# Fitting a helical minibinder to a DUF4174 protein

The binding site on this DUF4174 domain-containing protein from Rhodobacterales poses a problem of mixed chemistry. A tryptophan and other nonpolar residues lie among charged side chains, most of them acidic. A binder must cover the nonpolar surface while leaving the charged groups either water or a suitable partner.

The target sequence is: MRRVFGILTFLALPMLGGTSLAAQEATEAEAAPAAATEPGAAAAPALPIVDSADVTLDDFLWVKRPIVVFADAAADPRFVEQMRFLESDIEELLLRDVVVMTDTDRKSGSALRKKLRPRGFMLALIDKDGEVKLRKPAPWTVREITRSIDKWPTRQQEIREQLGKE

The starting binder, of 85 residues, is: SKEKHIEKVEFLLERVGKHKPKLQREFKKVLDRIAELESEEKLYKALMAFGRAFNDSLIRYEKDEGDIEYALEQIEEVERILDEE

In silico complex, binder last:
Amino acid sequence: MRRVFGILTFLALPMLGGTSLAAQEATEAEAAPAAATEPGAAAAPALPIVDSADVTLDDFLWVKRPIVVFADAAADPRFVEQMRFLESDIEELLLRDVVVMTDTDRKSGSALRKKLRPRGFMLALIDKDGEVKLRKPAPWTVREITRSIDKWPTRQQEIREQLGKE
Amino acid sequence: SKEKHIEKVEFLLERVGKHKPKLQREFKKVLDRIAELESEEKLYKALMAFGRAFNDSLIRYEKDEGDIEYALEQIEEVERILDEE
């Protein structure tokens, strides 16, 4: 689909993040894919996760904070653990306008790999201004991530505005 | 730096302008005013409001092609911030 639509779709239907339309196996009614495409509106908010091949950092400039998770393969234990951590407290990430980007193909040649140049597993935290704030070679919990984000000037401004109904 | 932040947004607007020139022109006017801000706090506030206005305008523009009036309404919030003391 159109890249701009893809961004908008990601914001509204995160589990359908573009390539789940490749799940446009259209014909299939059976099972897990349907459950996986459920938007989360029925039960709990879903973490917006997109494949790095489908987006650039500019698509979220001044709107969202990308958290990028690189691994050489999806089975990398650090990738699995990082995704488990992110799923454990989705609301705290959504409060901070987080979008998660994953790249588990070492040879992908994605724009994000060219820019960030990971070696094996890498967690990258990127602010709304598009600047890379942190790179970590090991998984972080949501608490560690949110404590880092909460120190950033953009987040401090948001917090002041949330309190400033004064 | 402020200049780097503004350059990134200008590049984004140029990309949009290839396909949505009216939208690009209106947002460029606002960005030029943001670029004149000296307060870092007000700059961040204005850029975050700009990002929201621009993103919402793109969503509407794709559903209702050419709806520049909606974009002008979204821009009003950014202009209010620019006009604050």

All structures and binding effects described here come from a model's predictions, with nothing measured in the laboratory.

At the start, binder helix 1 places His5 against target Trp62 and Asp129, and pairs Lys8 and Arg15 with target Glu131 and Asp59, respectively. Binder helix 3 gathers Tyr44, Leu47 and Met48 around target Trp62, while its Glu41 and Lys45 face a target helix. Each variant is built from and compared with the incumbent, the best design up to that point.

## 1. Valine 16 to lysine

The first change is valine 16 to lysine, in binder helix 1, where the valine makes no lasting contact with the target. Predicted affinity rises sharply, and the variant becomes the incumbent.

Lys16 forms a salt bridge with target Asp59. Nearby, binder Arg15 gains a bridge to target Asp58, and binder Leu12 settles against target Asp58 and Leu61, although binder Lys45 leaves target Gln157. The long, positive side chain probably reaches an acidic patch that valine cannot use.

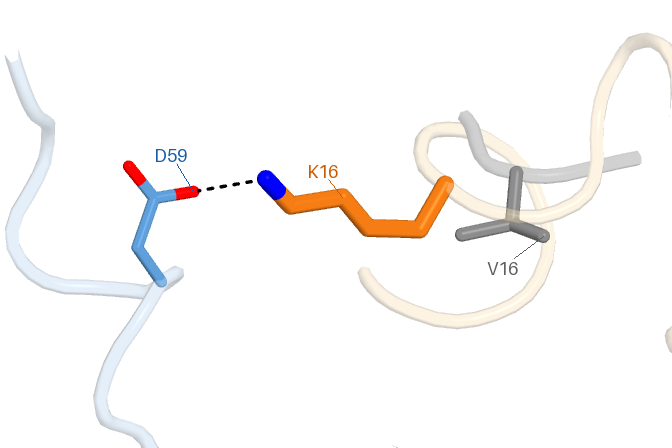
Valine 16 to lysine beside target Asp59, with the old side chain gray, the new one orange and the target residue blue. Throughout, dashed lines are the polar contacts of just the one model drawn; some don't hold up in repeat predictions, and the text doesn't count them.

## 2. Glutamate 41 to lysine

In the incumbent, Glu41 of binder helix 3 rests against target Gln157. Changing glutamate 41 to lysine has a strongly negative predicted effect, so glutamate stays.

The variant cannot be placed reliably on the target, leaving its contacts unknown. Since Glu41 pairs with target Arg160 in the starting design, repulsion between lysine and that arginine is a plausible cause.

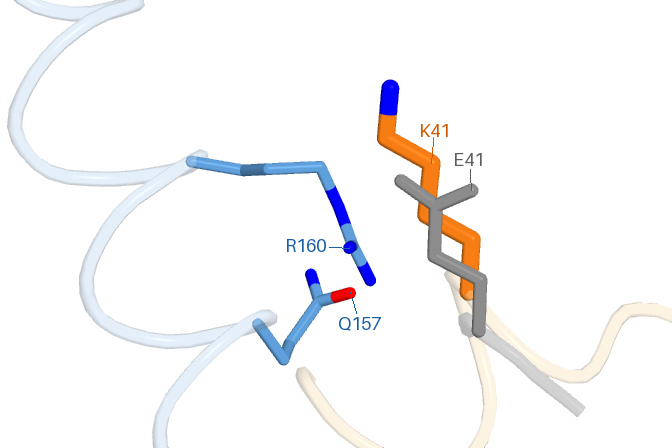
Glutamate 41 to lysine, with the variant superimposed on the earlier pose near target Gln157 and Arg160.

## 3. Phenylalanine 11 to lysine

This variant changes phenylalanine 11 to lysine, replacing a ring on binder helix 1 that only grazes target Asp58. It is expected to be a stronger binder and takes over as the incumbent.

Lys11 finds no stable partner, though binder Lys45 regains its contact with target Gln157. The contacts offer little explanation, but added positive charge near an acidic surface may help at a distance.

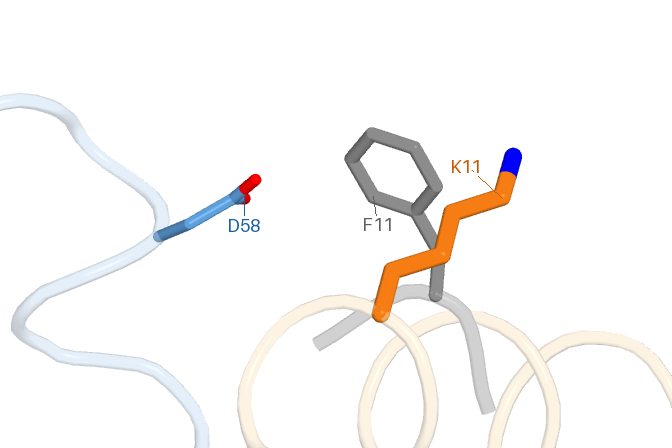
Phenylalanine 11 to lysine, shown with target Asp58.

## 4. Lysine 45 to arginine

Lys45, on binder helix 3, lies against target Gln157 and Glu161. Changing lysine 45 to arginine leaves predicted affinity about level, and the incumbent stands.

Arginine keeps the contact with Gln157 but not with Glu161. Both side chains are long and positive, which may make them nearly interchangeable here.

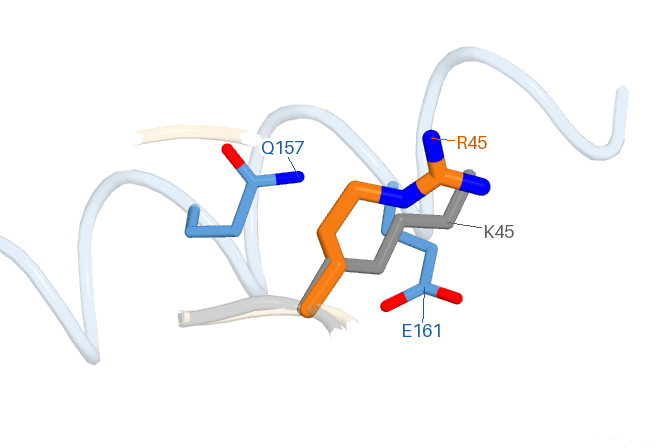
Lysine 45 to arginine near target Gln157 and Glu161, with the old binder superimposed on the new pose.

## 5. Arginine 15 to tyrosine, tyrosine 44 to asparagine, isoleucine 59 to serine

Three binder changes arrive together: arginine 15 to tyrosine in helix 1, and tyrosine 44 to asparagine and isoleucine 59 to serine in helix 3. Arg15 pairs with target Asp59, Tyr44 covers target Trp62 and Pro153, and Ile59 has no regular target partner. Predicted affinity falls steeply, and none of the changes is kept.

Tyr15 makes no lasting contact, Asn44 retains only Trp62, and binder Lys45 loses target Gln157. The missing salt bridge, reduced packing or a less stable helix could each contribute, but this variant cannot separate them.

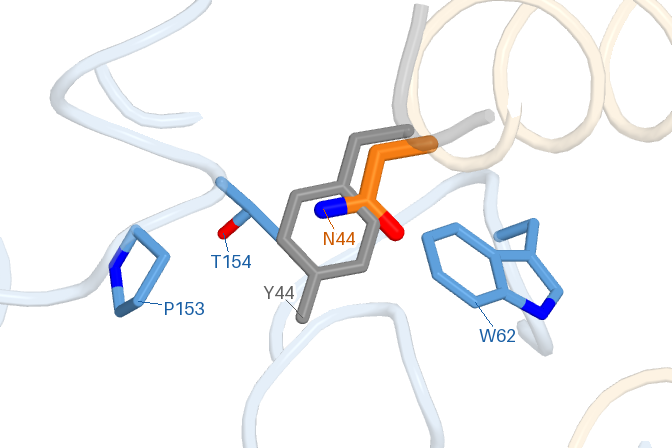
Tyrosine 44 to asparagine, shown with target Trp62, Pro153 and Thr154.

## 6. Arginine 52 to glutamate

Arg52, on binder helix 3, lightly brushes target Trp62 and Val63. With the change of arginine 52 to glutamate, the design is expected to be a weaker binder and is set aside.

Glutamate brushes the same residues, but binder Lys4 loses a salt bridge to target Glu131, and binder Lys45 parts from target Gln157. Positive charge at position 52 may suit this largely acidic site even without a direct partner.

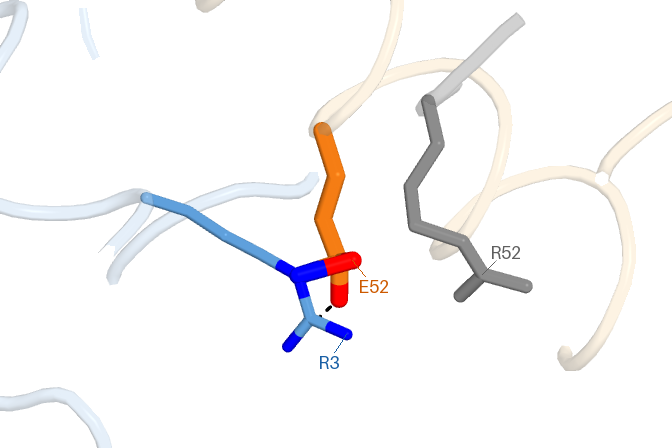
Arginine 52 to glutamate, shown with target Arg3.

## 7. Tyrosine 44 to methionine

Changing tyrosine 44 to methionine replaces the binder ring that lies on target Trp62 and Pro153. The predicted effect is roughly neutral, and tyrosine remains.

Methionine gives up Trp62 and lies along target Pro153, Thr154 and Gln157, while binder Lys8 loses its hydrogen bond to the backbone of target Asp129. The flexible side chain's new packing appears to offset these losses.

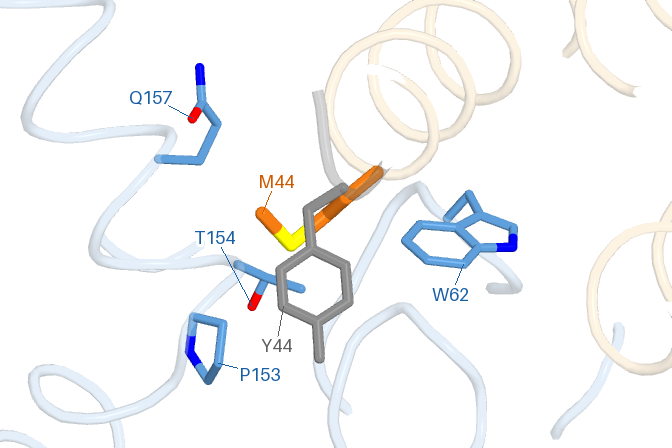
Tyrosine 44 to methionine among target Trp62, Pro153, Thr154 and Gln157.

## 8. Methionine 48 to tyrosine

Met48 of binder helix 3 nestles among target Trp62, Lys128, Gln157 and Glu158. On changing methionine 48 to tyrosine, predicted affinity falls a long way, so the incumbent is retained.

Tyrosine keeps Trp62, Lys128 and Glu158, even forming a hydrogen bond to the last, but loses Gln157. Binder Glu41 also loses its salt bridge to target Arg160. A rigid ring probably fits this space less well than a pliable chain, at a cost the hydrogen bond cannot repay.

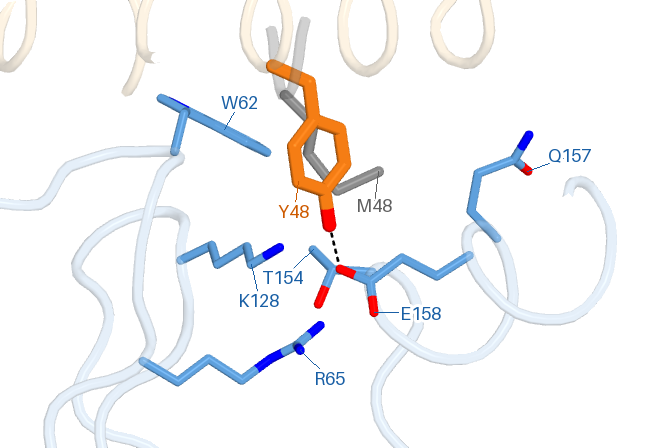
Methionine 48 to tyrosine among target Trp62, Arg65, Lys128, Thr154, Gln157 and Glu158.

## 9. Leucine 47 to glutamate

The next change is leucine 47 to glutamate, where binder helix 3 presses against target Trp62. The variant is expected to be a much weaker binder and is dropped.

No dependable bound arrangement emerges. A likely reason is that a carboxylate here would have to shed water to sit against the tryptophan ring, with no compensating charge.

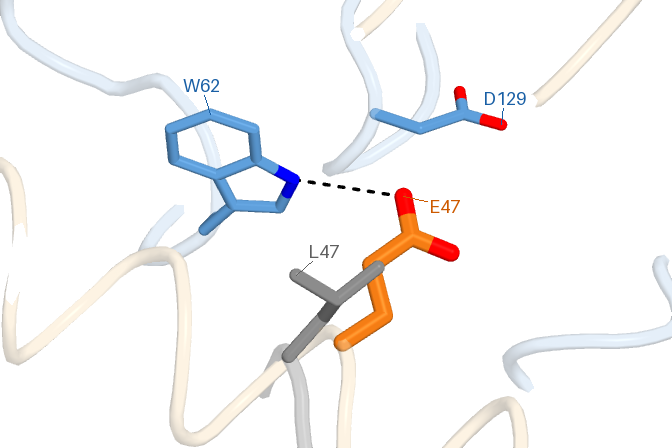
Leucine 47 to glutamate, shown with target Trp62 and Asp129.

## 10. Lysine 4 to phenylalanine

Lys4, early in binder helix 1, forms a salt bridge with target Glu131. The predicted effect of changing lysine 4 to phenylalanine is negative, and lysine is kept.

The ring finds no lasting partner, and the binder shifts. Its Lys8 trades target Asp129 and Glu131 for Asp58 and Leu61, and its Leu12 leaves target Leu61. The Lys4 bridge may therefore help hold helix 1 in register.

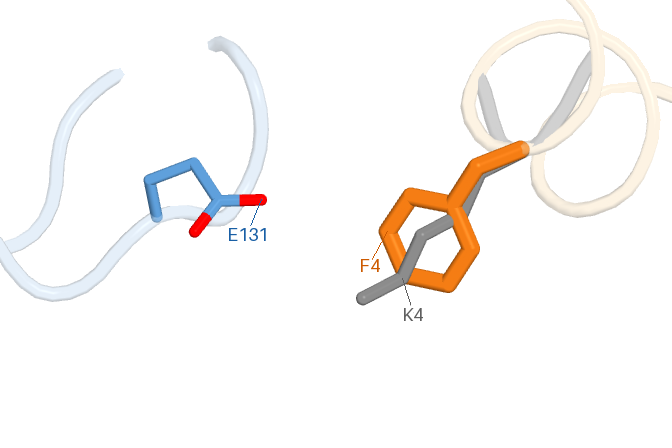
Lysine 4 to phenylalanine near target Glu131, with the old binder superimposed on the new pose.

## 11. Arginine 52 to tryptophan

This variant changes arginine 52 to tryptophan, at the binder position that skims target Trp62 and Val63. Predicted affinity falls sharply, leaving the incumbent in place.

Tryptophan does rest against Val63, so the contacts alone do not explain the result. As with glutamate, the loss of positive charge may matter, and the bulky ring may also be hard to accommodate.

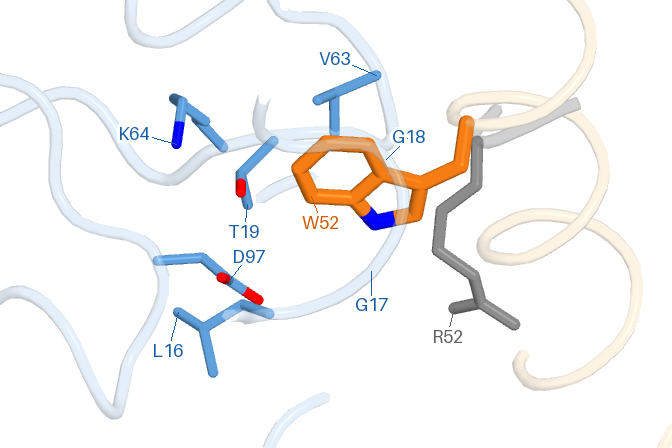
Arginine 52 to tryptophan, shown with target Leu16 through Thr19, Val63, Lys64 and Asp97.

## 12. Valine 9 to isoleucine

Val9, on binder helix 1, makes only glancing contact with target Leu61 and Trp62. Changing valine 9 to isoleucine adds a single carbon. The predicted effect is strongly negative, and the change is discarded.

Isoleucine meets Trp62, but the binder moves. Its Asn55 and Ile59 reach target Asp59 and its Lys8 meets target Leu61, while its Leu12 and Lys45 lose target Leu61 and Gln157, respectively. The space beside the tryptophan seems too tight for the larger residue.

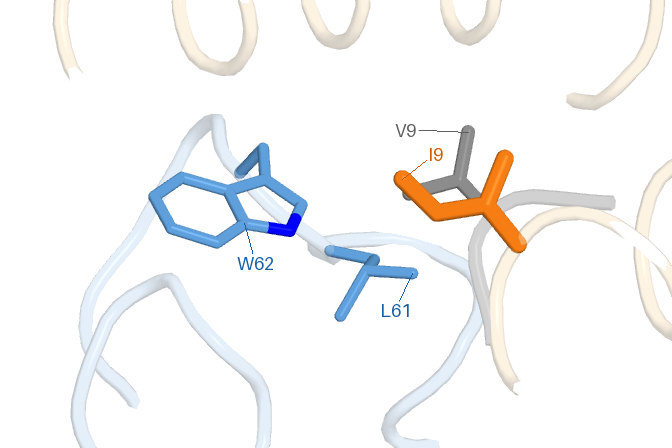
Valine 9 to isoleucine beside target Leu61 and Trp62.

## 13. Valine 9 to threonine, glutamine 24 to tyrosine, lysine 45 to arginine

Here the binder changes are valine 9 to threonine, glutamine 24 to tyrosine and lysine 45 to arginine. Val9 grazes target Leu61 and Trp62, Gln24 in helix 2 has no consistent target contact, and Lys45 lies against target Gln157 and Glu161. Predicted affinity rises, and all three pass into the new incumbent.

Thr9 forms a hydrogen bond with Trp62, Arg45 adds a salt bridge to Glu161, and Tyr24 remains without a target partner. Binder Met48 loses its contact with Trp62. Threonine plausibly helps by offering a hydroxyl at about valine's size, and arginine alone was neutral in variant 4, but the credit belongs to the combination.

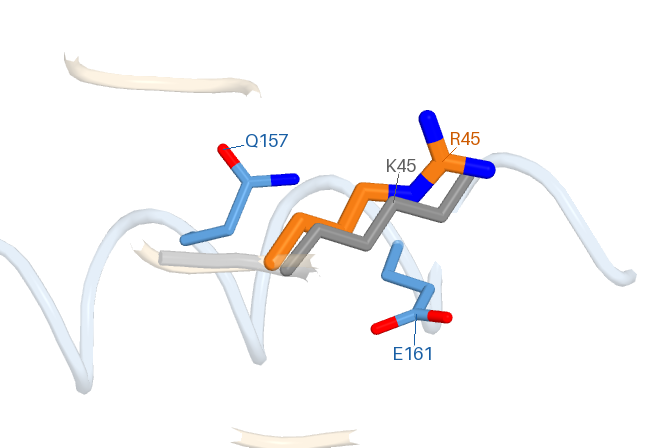
Lysine 45 to arginine, shown with target Gln157 and Glu161.

## 14. Arginine 45 to histidine

Binder Arg45 now lies along target Gln157 and Glu161 and pairs with the latter's charge. Predicted affinity hardly moves on changing arginine 45 to histidine, so arginine stays.

Histidine touches both residues and forms hydrogen bonds with them. Together with variant 4, this suggests that several polar side chains can serve here and that the salt bridge is dispensable.

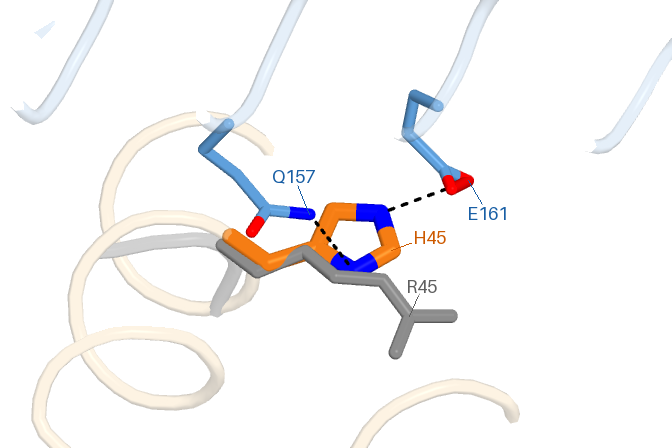
Arginine 45 to histidine beside target Gln157 and Glu161.

## 15. Glutamate 41 to leucine

In the incumbent, binder Glu41 forms a salt bridge with target Arg160. Changing glutamate 41 to leucine is expected to give a weaker binder, and the incumbent holds.

Leucine only skims target Gln157 and Arg160, and the binder shifts position. With both lysine and leucine disfavored, negative charge is probably what this position contributes.

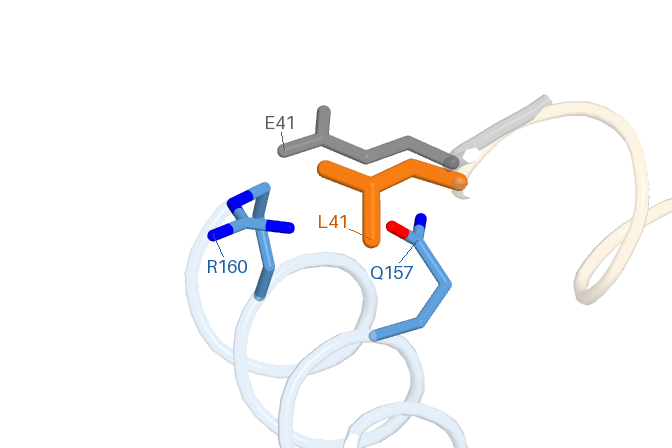
Glutamate 41 to leucine near target Gln157 and Arg160.

## What the target asks of a binder

The best design overall is variant 13: SKEKHIEKTEKLLERKGKHKPKLYREFKKVLDRIAELESEEKLYRALMAFGRAFNDSLIRYEKDEGDIEYALEQIEEVERILDEE

It carries valine 9 to threonine, phenylalanine 11 to lysine, valine 16 to lysine, glutamine 24 to tyrosine and lysine 45 to arginine. Its interface is modelled with confidence, and its predicted affinity is far above that of the start.

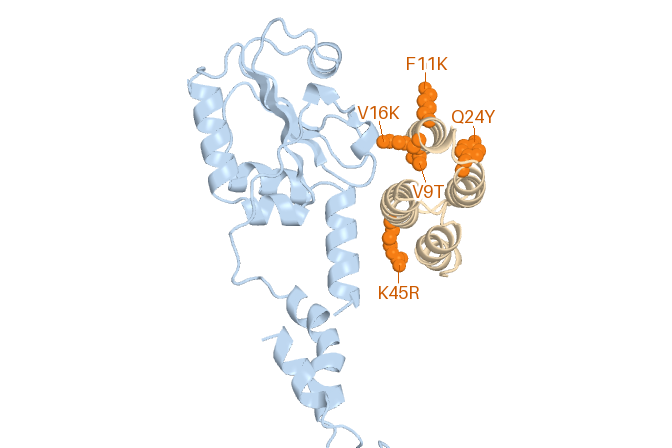
The final complex, with the target pale blue, the binder pale orange and side chains that differ from the start as orange spheres.

The predictions favor a nonpolar center on binder helix 3: leucine at 47 against target Trp62, flexible methionine at 48, and tyrosine or methionine at 44. On helix 1, His5 flanks the same tryptophan, and position 9 is best kept small, with threonine offering a hydrogen bond.

Around this center they favor matched charges. Binder Lys4 and Lys8 face target Glu131, and binder Arg15 and Lys16 face the patch formed by target Asp58 and Asp59. Positive residues are also preferred at binder positions 11 and 52, whereas 41 calls for an acid opposite target Arg160. Position 45 accepts lysine, arginine or histidine.

They disfavor an acid at 47, added bulk at 9 or 48, and removal of the charges at 4, 41 or 52. A new contact is worth having only if the rest of the modelled interface can accommodate it.